The target was ribosome-binding factor A from Chloroflexota.

Target sequence: MDDRRIKKINDLLQEELGWLITTELKDPRLSLLLTVTKVISNKDLKSAKIMVSVMGSPEEQQNAIKALNDASGYIHNELKSKIRLRYLPYLKFLLDDSIDNLINLPNTAD

Starting minibinder: NEEKFRKEAADFLEKELKKALKYLEEKYKKGEDNLAEIIVEVFRELIIKLLKKIRKIARKYGVSDRVYRRAFQKAKALARKEFEKAFKKVQ

A model of the two together, with the target as the first chain:
């Protein structure tokens, strides 16, 4: 019951954040390299962890996450206009490094 | 109309993804110095093509903006997965 509502909110957030990041960030070269892979909201909906895959070097990945968190207030405000939730969770962006083996990390274990 | 949109969008993705991966494979065989940078550049170009072309197809079939957005995000994720495999080859 509560889990189903949280999942619906997580799916909505993932969809809207994915689009917002793709289309409304100032640096389109960066925004096209980002993918929102998962949203994990707290049950009280005060906060949400936003997992983001970044194509690039480890340094570029960390810079992108820092930029997203620096812009979190702007992103939160833009989401309020698109999502009609009474309480929109505070956003914390985290690197999803399960995909970072693609670009700049040697993967000798395979 | 939605089914026609999804099929045409999927066909476009498949066609462009094959072309991109074939191009990357040719660069890999030639031993290009900056292959990792080329992979990122080709991915960015592919995503731009997907963004634009899937939008045109969505307009053609009159599907909703939400249907278009979901299709684009799915195409981007699929392309990302396939590019993961290509990057592994250069390591």
């Amino acid at each position: 019951m509560d889990d189903r509502r949280i999942k619906k909110i997580n799916d909505l957030l993932q969809e809207e954040l994915g689009w917002l990041i793709t289309t409304e960030l100032k640096d389109p070269r960066l925004s096209l390299l980002l993918t929102v892979t998962k949203v994990i909201s707290n049950k009280d909906l005060k906060s949400a962890k936003i997992m983001v895959s970044v194509m690039g070097s480890p340094e570029e990945q960390q810079n992108a996450i820092k930029a997203l968190n620096d812009a979190s207030g702007y992103i939160h405000n833009e989401l309020k206009s698109k999502i009609r939730l009474r309480y929109l969770p505070y956003l914390k962006f985290l690197l999803d490094d399960s995909i970072d083996n693609l670009i700049n990390l040697p993967n000798t274990a395979d | 109309n939605e089914e026609k949109f999804r099929k045409e969008a999927a066909d476009f993705l498949e066609k462009e993804l094959k072309k991109a991966l074939k191009y990357l494979e040719e660069k890999y065989k030639k031993g290009e110095d900056n292959l990792a940078e080329i992979i990122v550049e080709v991915f960015r170009e592919l995503i731009i093509k997907l963004l634009k072309k899937i939008r045109k197809i969505a307009r053609k079939y009159g599907v909703s903006d939400r249907v278009y957005r979901r299709a684009f995000q799915k195409a981007k994720a699929l392309a990302r997965k396939e590019f993961e495999k290509a990057f592994k080859k250069v390591q």

All the structures and binding effects here, however believable, were computed rather than measured.

## Variant 1: R69Q

We began on the binder's third helix with R69Q, replacing an arginine that lay against the target's W19. The variant ranked worse, so the starting design remained the parent, our running best. The model could not place the variant reliably on the target, leaving no contacts to explain the result.

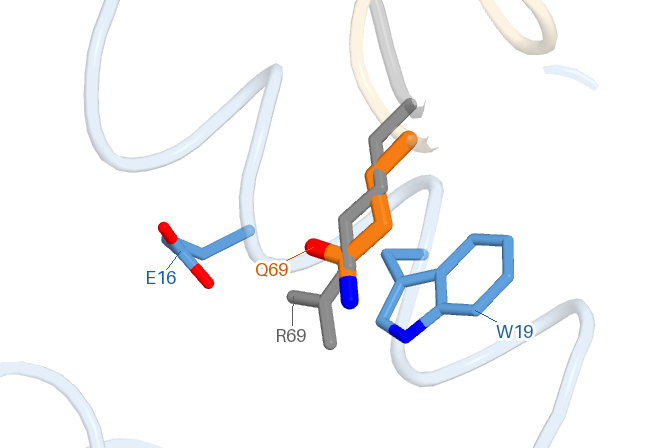
R69Q, with the old side chain in gray, the new one in orange and target residues E16 and W19 in blue. These views use one predicted model apiece and draw its polar contacts as dashes; the text counts only contacts that most of the models share.

## Variant 2: F43K

On helix 2, F43K replaced a phenylalanine resting on the target's L33 and M55. It came out far behind in the prediction. No trustworthy pose emerged, but a charged lysine was probably a poor partner for two greasy side chains.

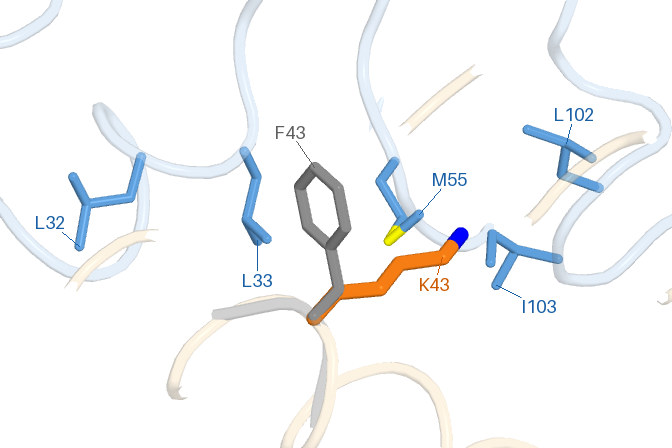
F43K laid onto the parent's pose, near target residues L32, L33 and M55.

## Variant 3: R80H

R80H changed a helix 3 arginine that touched the target's M55 and L102. The calculation strongly favored it, and it became the parent.

Histidine kept both contacts, added the target's T35, S53 and V54, and hydrogen-bonded to T35. The binder's K81 and F87 also gained contacts. A compact, polar ring seemed to suit this patch, where hydroxyl groups sat among hydrophobic side chains.

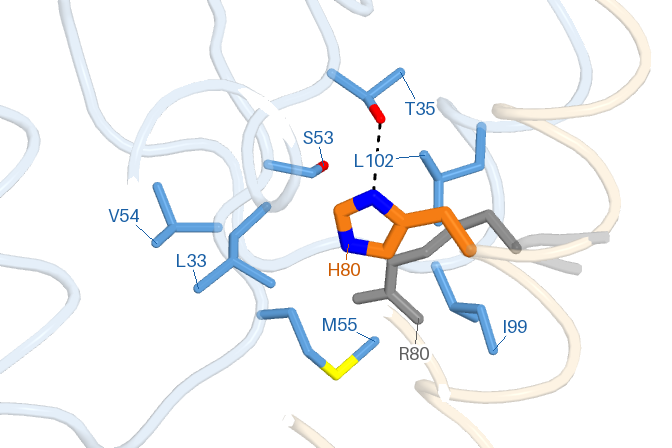
R80H among target residues T35, S53, V54, M55 and L102.

## Variant 4: H80F

H80F exchanged that histidine, hydrogen-bonded to the target's T35, for phenylalanine. This variant ranked far worse. The new ring still met the target's S53, V54, M55 and L102, but lost T35 entirely. Phenylalanine lacks histidine's ring nitrogens, so the position apparently needed hydrogen bonding as well as packing.

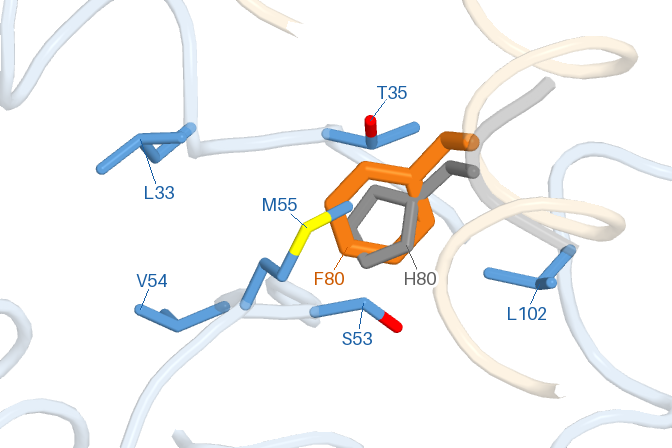
H80F with target residues T35, S53, V54, M55 and L102.

## Variant 5: Q73H

Q73H, on helix 3, replaced a glutamine that hydrogen-bonded to the target's backbone at E15. The swap underperformed in silico. Histidine touched the target's L105 instead, perhaps because its rigid ring fitted poorly against the helix carrying E15.

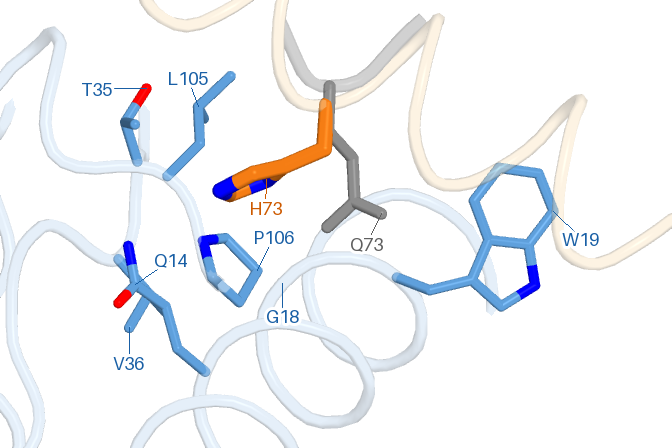
Q73H near target residues G18, W19 and L105.

## Variant 6: F83Y

F83Y added a hydroxyl to a helix 3 ring that leaned on the target's M55. By the model, this variant was less likely to bind. Tyrosine held M55 and hydrogen-bonded to the target's backbone at G56, but the binder's F43 and R44 lost contacts with target residues R29, L32 and L33. The new bond may have come at the expense of helix 2's fit.

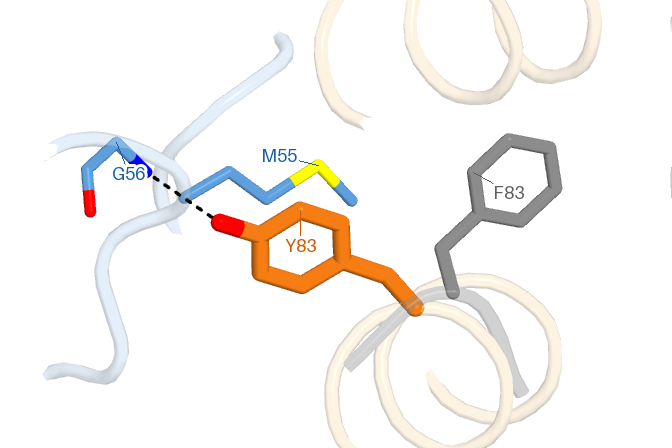
F83Y beside target residues M55 and G56.

## Variant 7: F43M and R70Q

Here two swaps came together. F43M replaced the ring on the target's L33 and M55, while R70Q replaced a helix 3 arginine that formed a salt bridge with the target's E15 and touched N107. The pair ranked worse.

Methionine kept the same partners, and glutamine hydrogen-bonded to E15, while the binder's R44 and H80 lost some contacts. Giving up either the flat ring or the charge pairing could have been responsible.

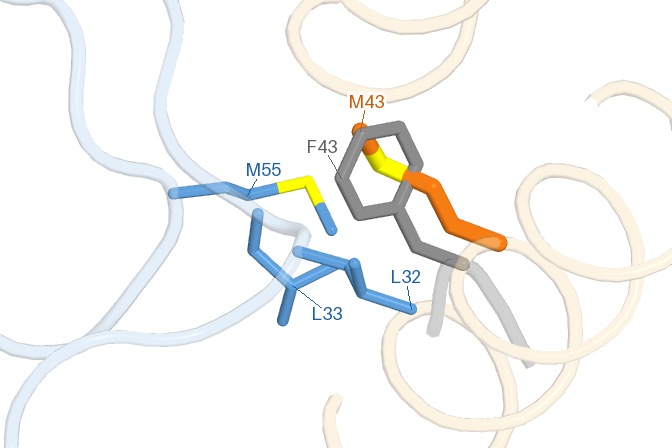
F43M with target residues L32, L33 and M55.

## Variant 8: R69E

R69E reversed the charge of the arginine lying on the target's W19. It was disfavored by the calculation. Yet glutamate still touched W19 and even hydrogen-bonded to it. With the target's acidic E15 and E16 nearby, the position plausibly preferred a positive charge, which would also account for R69Q.

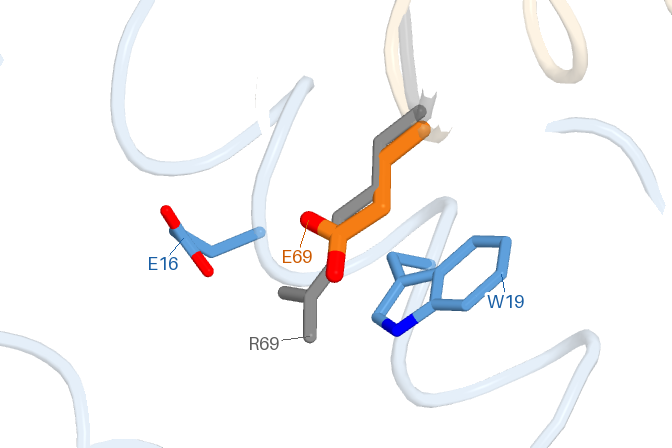
R69E beside target residues E16 and W19.

## Variant 9: K81R

K81R altered a helix 3 lysine that lay across the target's I99, L102 and I103. The variant ranked about level, and the parent stayed. Arginine only grazed I99, which suggested that lysine's packing there contributed little.

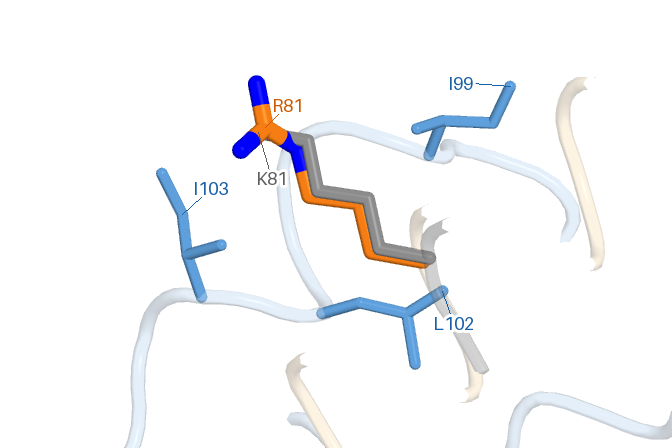
K81R near target residues I99, L102 and I103.

## Variant 10: V40K

Back on helix 2, V40K replaced a valine that touched the target's L33. It came out ahead in the prediction, so the parent now carried both V40K and R80H.

Lysine kept L33, reached the target's M55 and formed a salt bridge with its E60. The binder's E41 also paired with the target's R29. Lysine probably did two jobs here, covering hydrophobic surface with its carbon chain while its charged tip found an acid.

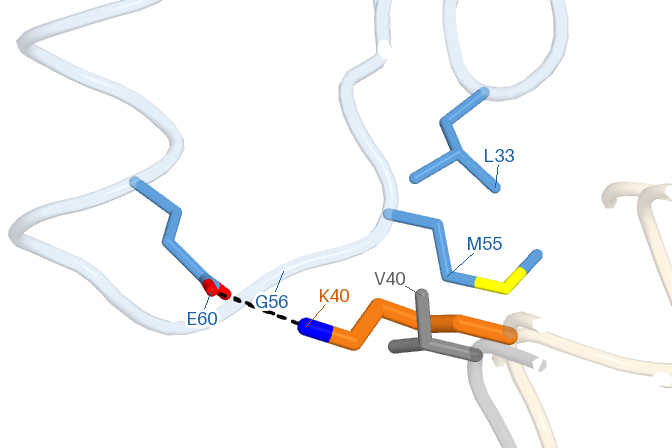
V40K with target residues L33, M55 and E60.

## Variant 11: F87Y

F87Y modified a helix 3 phenylalanine sitting on the target's M55 and G56. The prediction was essentially a tie, and the swap was not kept. Tyrosine retained both contacts and hydrogen-bonded to the target's backbone at S57, a bond perhaps worth no more than those to the water it displaced.

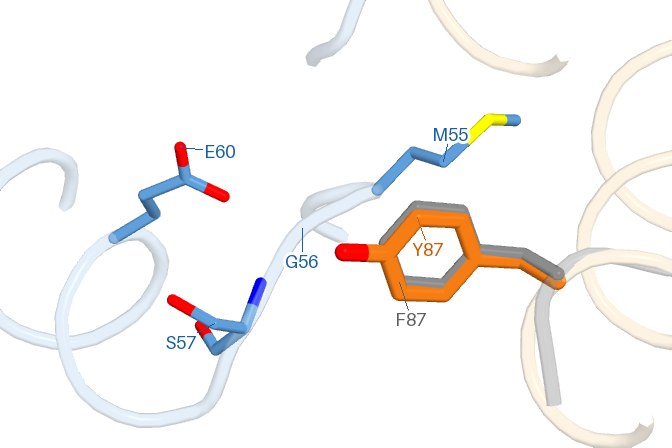
F87Y beside target residues M55, G56 and S57.

## Variant 12: R6K and R69Y

R6K changed a helix 1 arginine that just brushed the target's A109, and R69Y changed the one on the target's W19. Together they underperformed in silico.

Lysine only skimmed the target's D110, and tyrosine stayed on W19. The two effects could not be separated, but every variant that had removed the charge at binder position 69 had fallen behind, making R69Y the likelier cause.

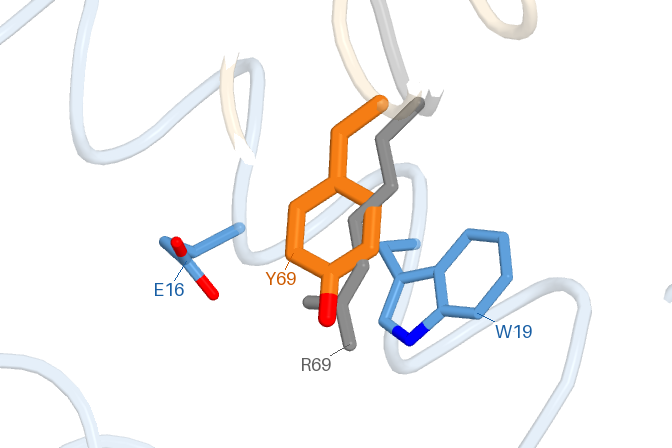
R69Y with target residues E16 and W19.

## Variant 13: F43L and R44I

On helix 2, F43L replaced the ring against the target's L33 and M55. R44I replaced an arginine that lay along the target's R29, L32 and L33, hydrogen-bonding to R29's backbone despite their like charges. The variant came out behind in the prediction.

Leucine kept its predecessor's partners, while isoleucine held L32 and L33 but lost R29. The cost may have come from the missing ring, the missing backbone bond, or both.

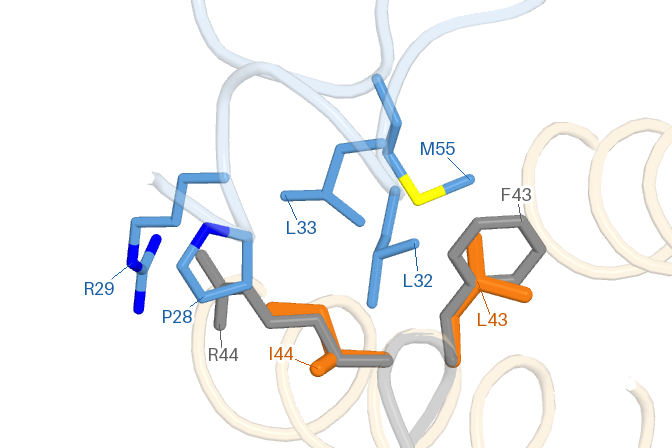
F43L and R44I among target residues R29, L32, L33 and M55.

## Variant 14: F87I

F87I put isoleucine in place of the ring on the target's M55 and G56. The calculation had no real preference, so the parent stood. Isoleucine made no lasting contact with the target. Taken with F87Y, that suggested this position carried little of the interface.

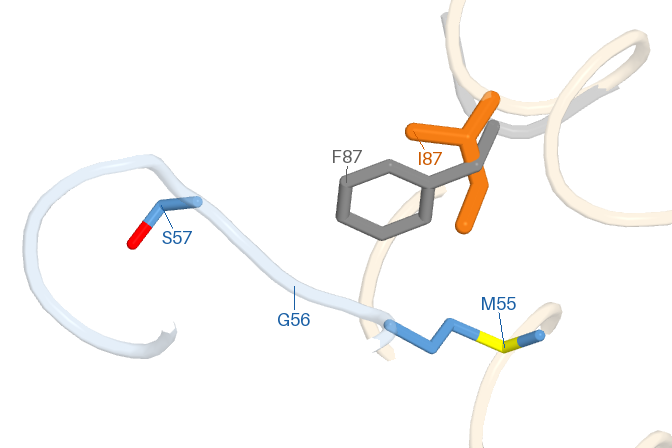
F87I near target residues M55, G56 and S57.

## Variant 15: E84Q

E84Q neutralized a helix 3 glutamate that rested on the target's I99. It ranked about the same and was left out. Glutamine touched I99 too, so the charge appeared to matter little.

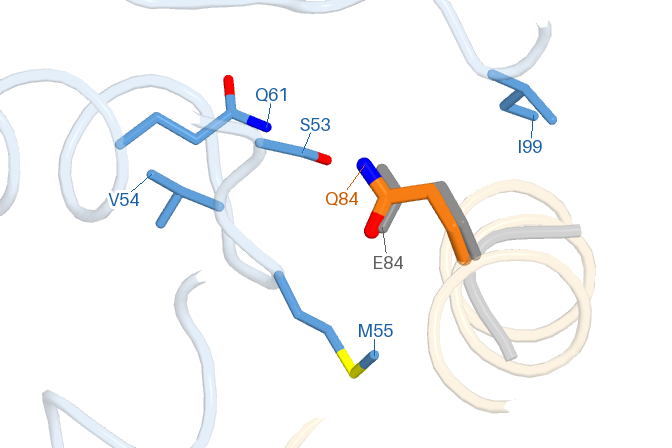
E84Q with target residues S53, M55 and I99.

## Variant 16: H80N

H80N replaced the histidine nestled among the target's T35, S53, V54, M55 and L102. The model judged this variant less likely to bind. Asparagine hydrogen-bonded to both T35 and S53, but no longer reached the three hydrophobic residues. Phenylalanine had offered packing, and asparagine mainly hydrogen bonds; histidine's advantage was probably that it supplied both.

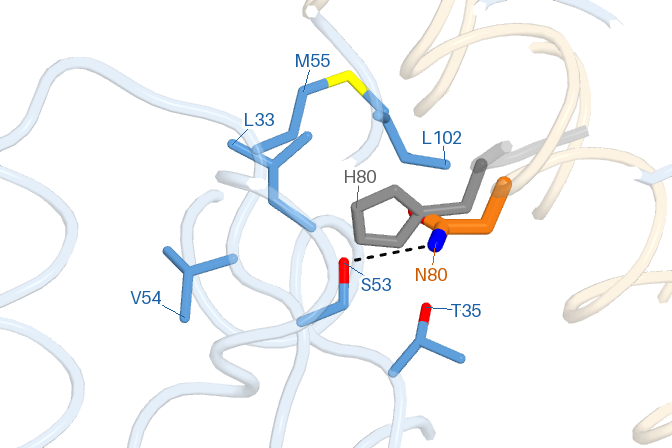
H80N among target residues T35, S53, V54, M55 and L102.

## Variant 17: Q73L and E84L

Two leucines went into helix 3. Q73L replaced a glutamine that now hydrogen-bonded to the target's backbone at E15 and G18, and E84L replaced the glutamate on the target's I99. The pair outperformed the parent in silico, and both were kept.

The binder's L73 settled against E15 and G18, its L84 stayed on I99, and its K76 gained contact with the target's T22. Burying nonpolar surface may have outweighed the lost hydrogen bonds, though neither swap was tested alone.

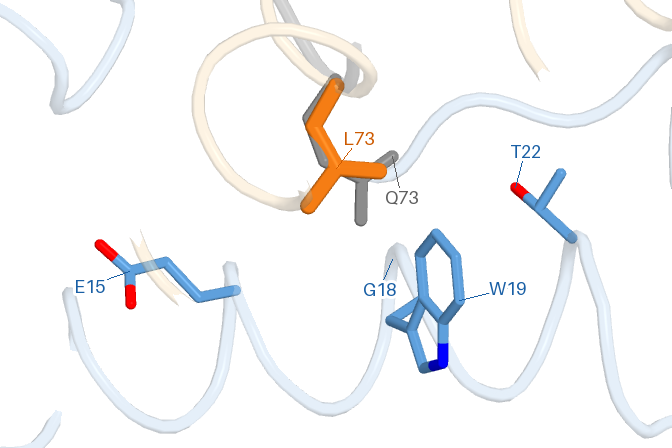
Q73L beside target residues E15, G18, W19 and T22.

## What the predictions favored

That last variant was the best overall. Carrying V40K, Q73L, R80H and E84L, it ranked far better than the start, with a confidently predicted interface.

Final sequence: NEEKFRKEAADFLEKELKKALKYLEEKYKKGEDNLAEIIKEVFRELIIKLLKKIRKIARKYGVSDRVYRRAFLKAKALAHKEFLKAFKKVQ

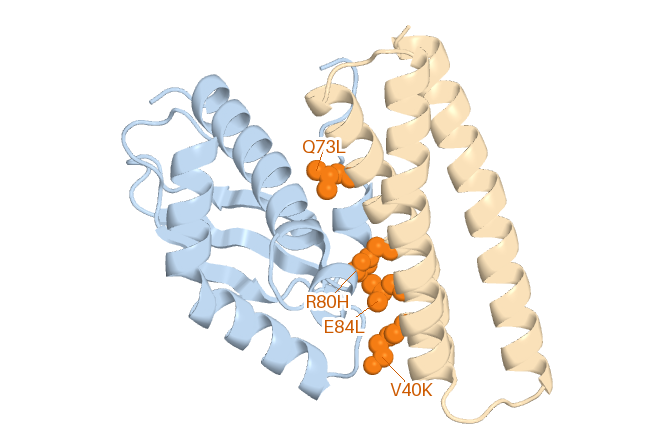
The final complex, with the target in pale blue, the binder in pale orange and the changed side chains as orange spheres.

So what did this target want? On binder helix 2, the predictions favored hydrophobic cover for the target's L32, L33 and M55, supplied by F43, I47 and I48. Beside these, they favored long side chains with polar tips: lysine at 40 to reach the target's E60, and possibly arginine at 44 for the backbone of its R29.

On helix 3, the clearest preference was histidine at 80, which could both pack and hydrogen-bond. Arginine was favored at 69, on the target's W19, while the binder's R66 and R70 paired with the target's E15. Leucines at 73 and 84 were favored as a pair, and positions 81 and 87 tolerated the swaps tried.

The predictions argued most strongly against lysine at binder position 43 and a nonpolar ring at 80, and also against histidine at 73, tyrosine at 83 and losing the arginine at 69. An extra hydrogen bond was no guarantee of a gain: the favored single swaps added a polar partner and hydrophobic packing together.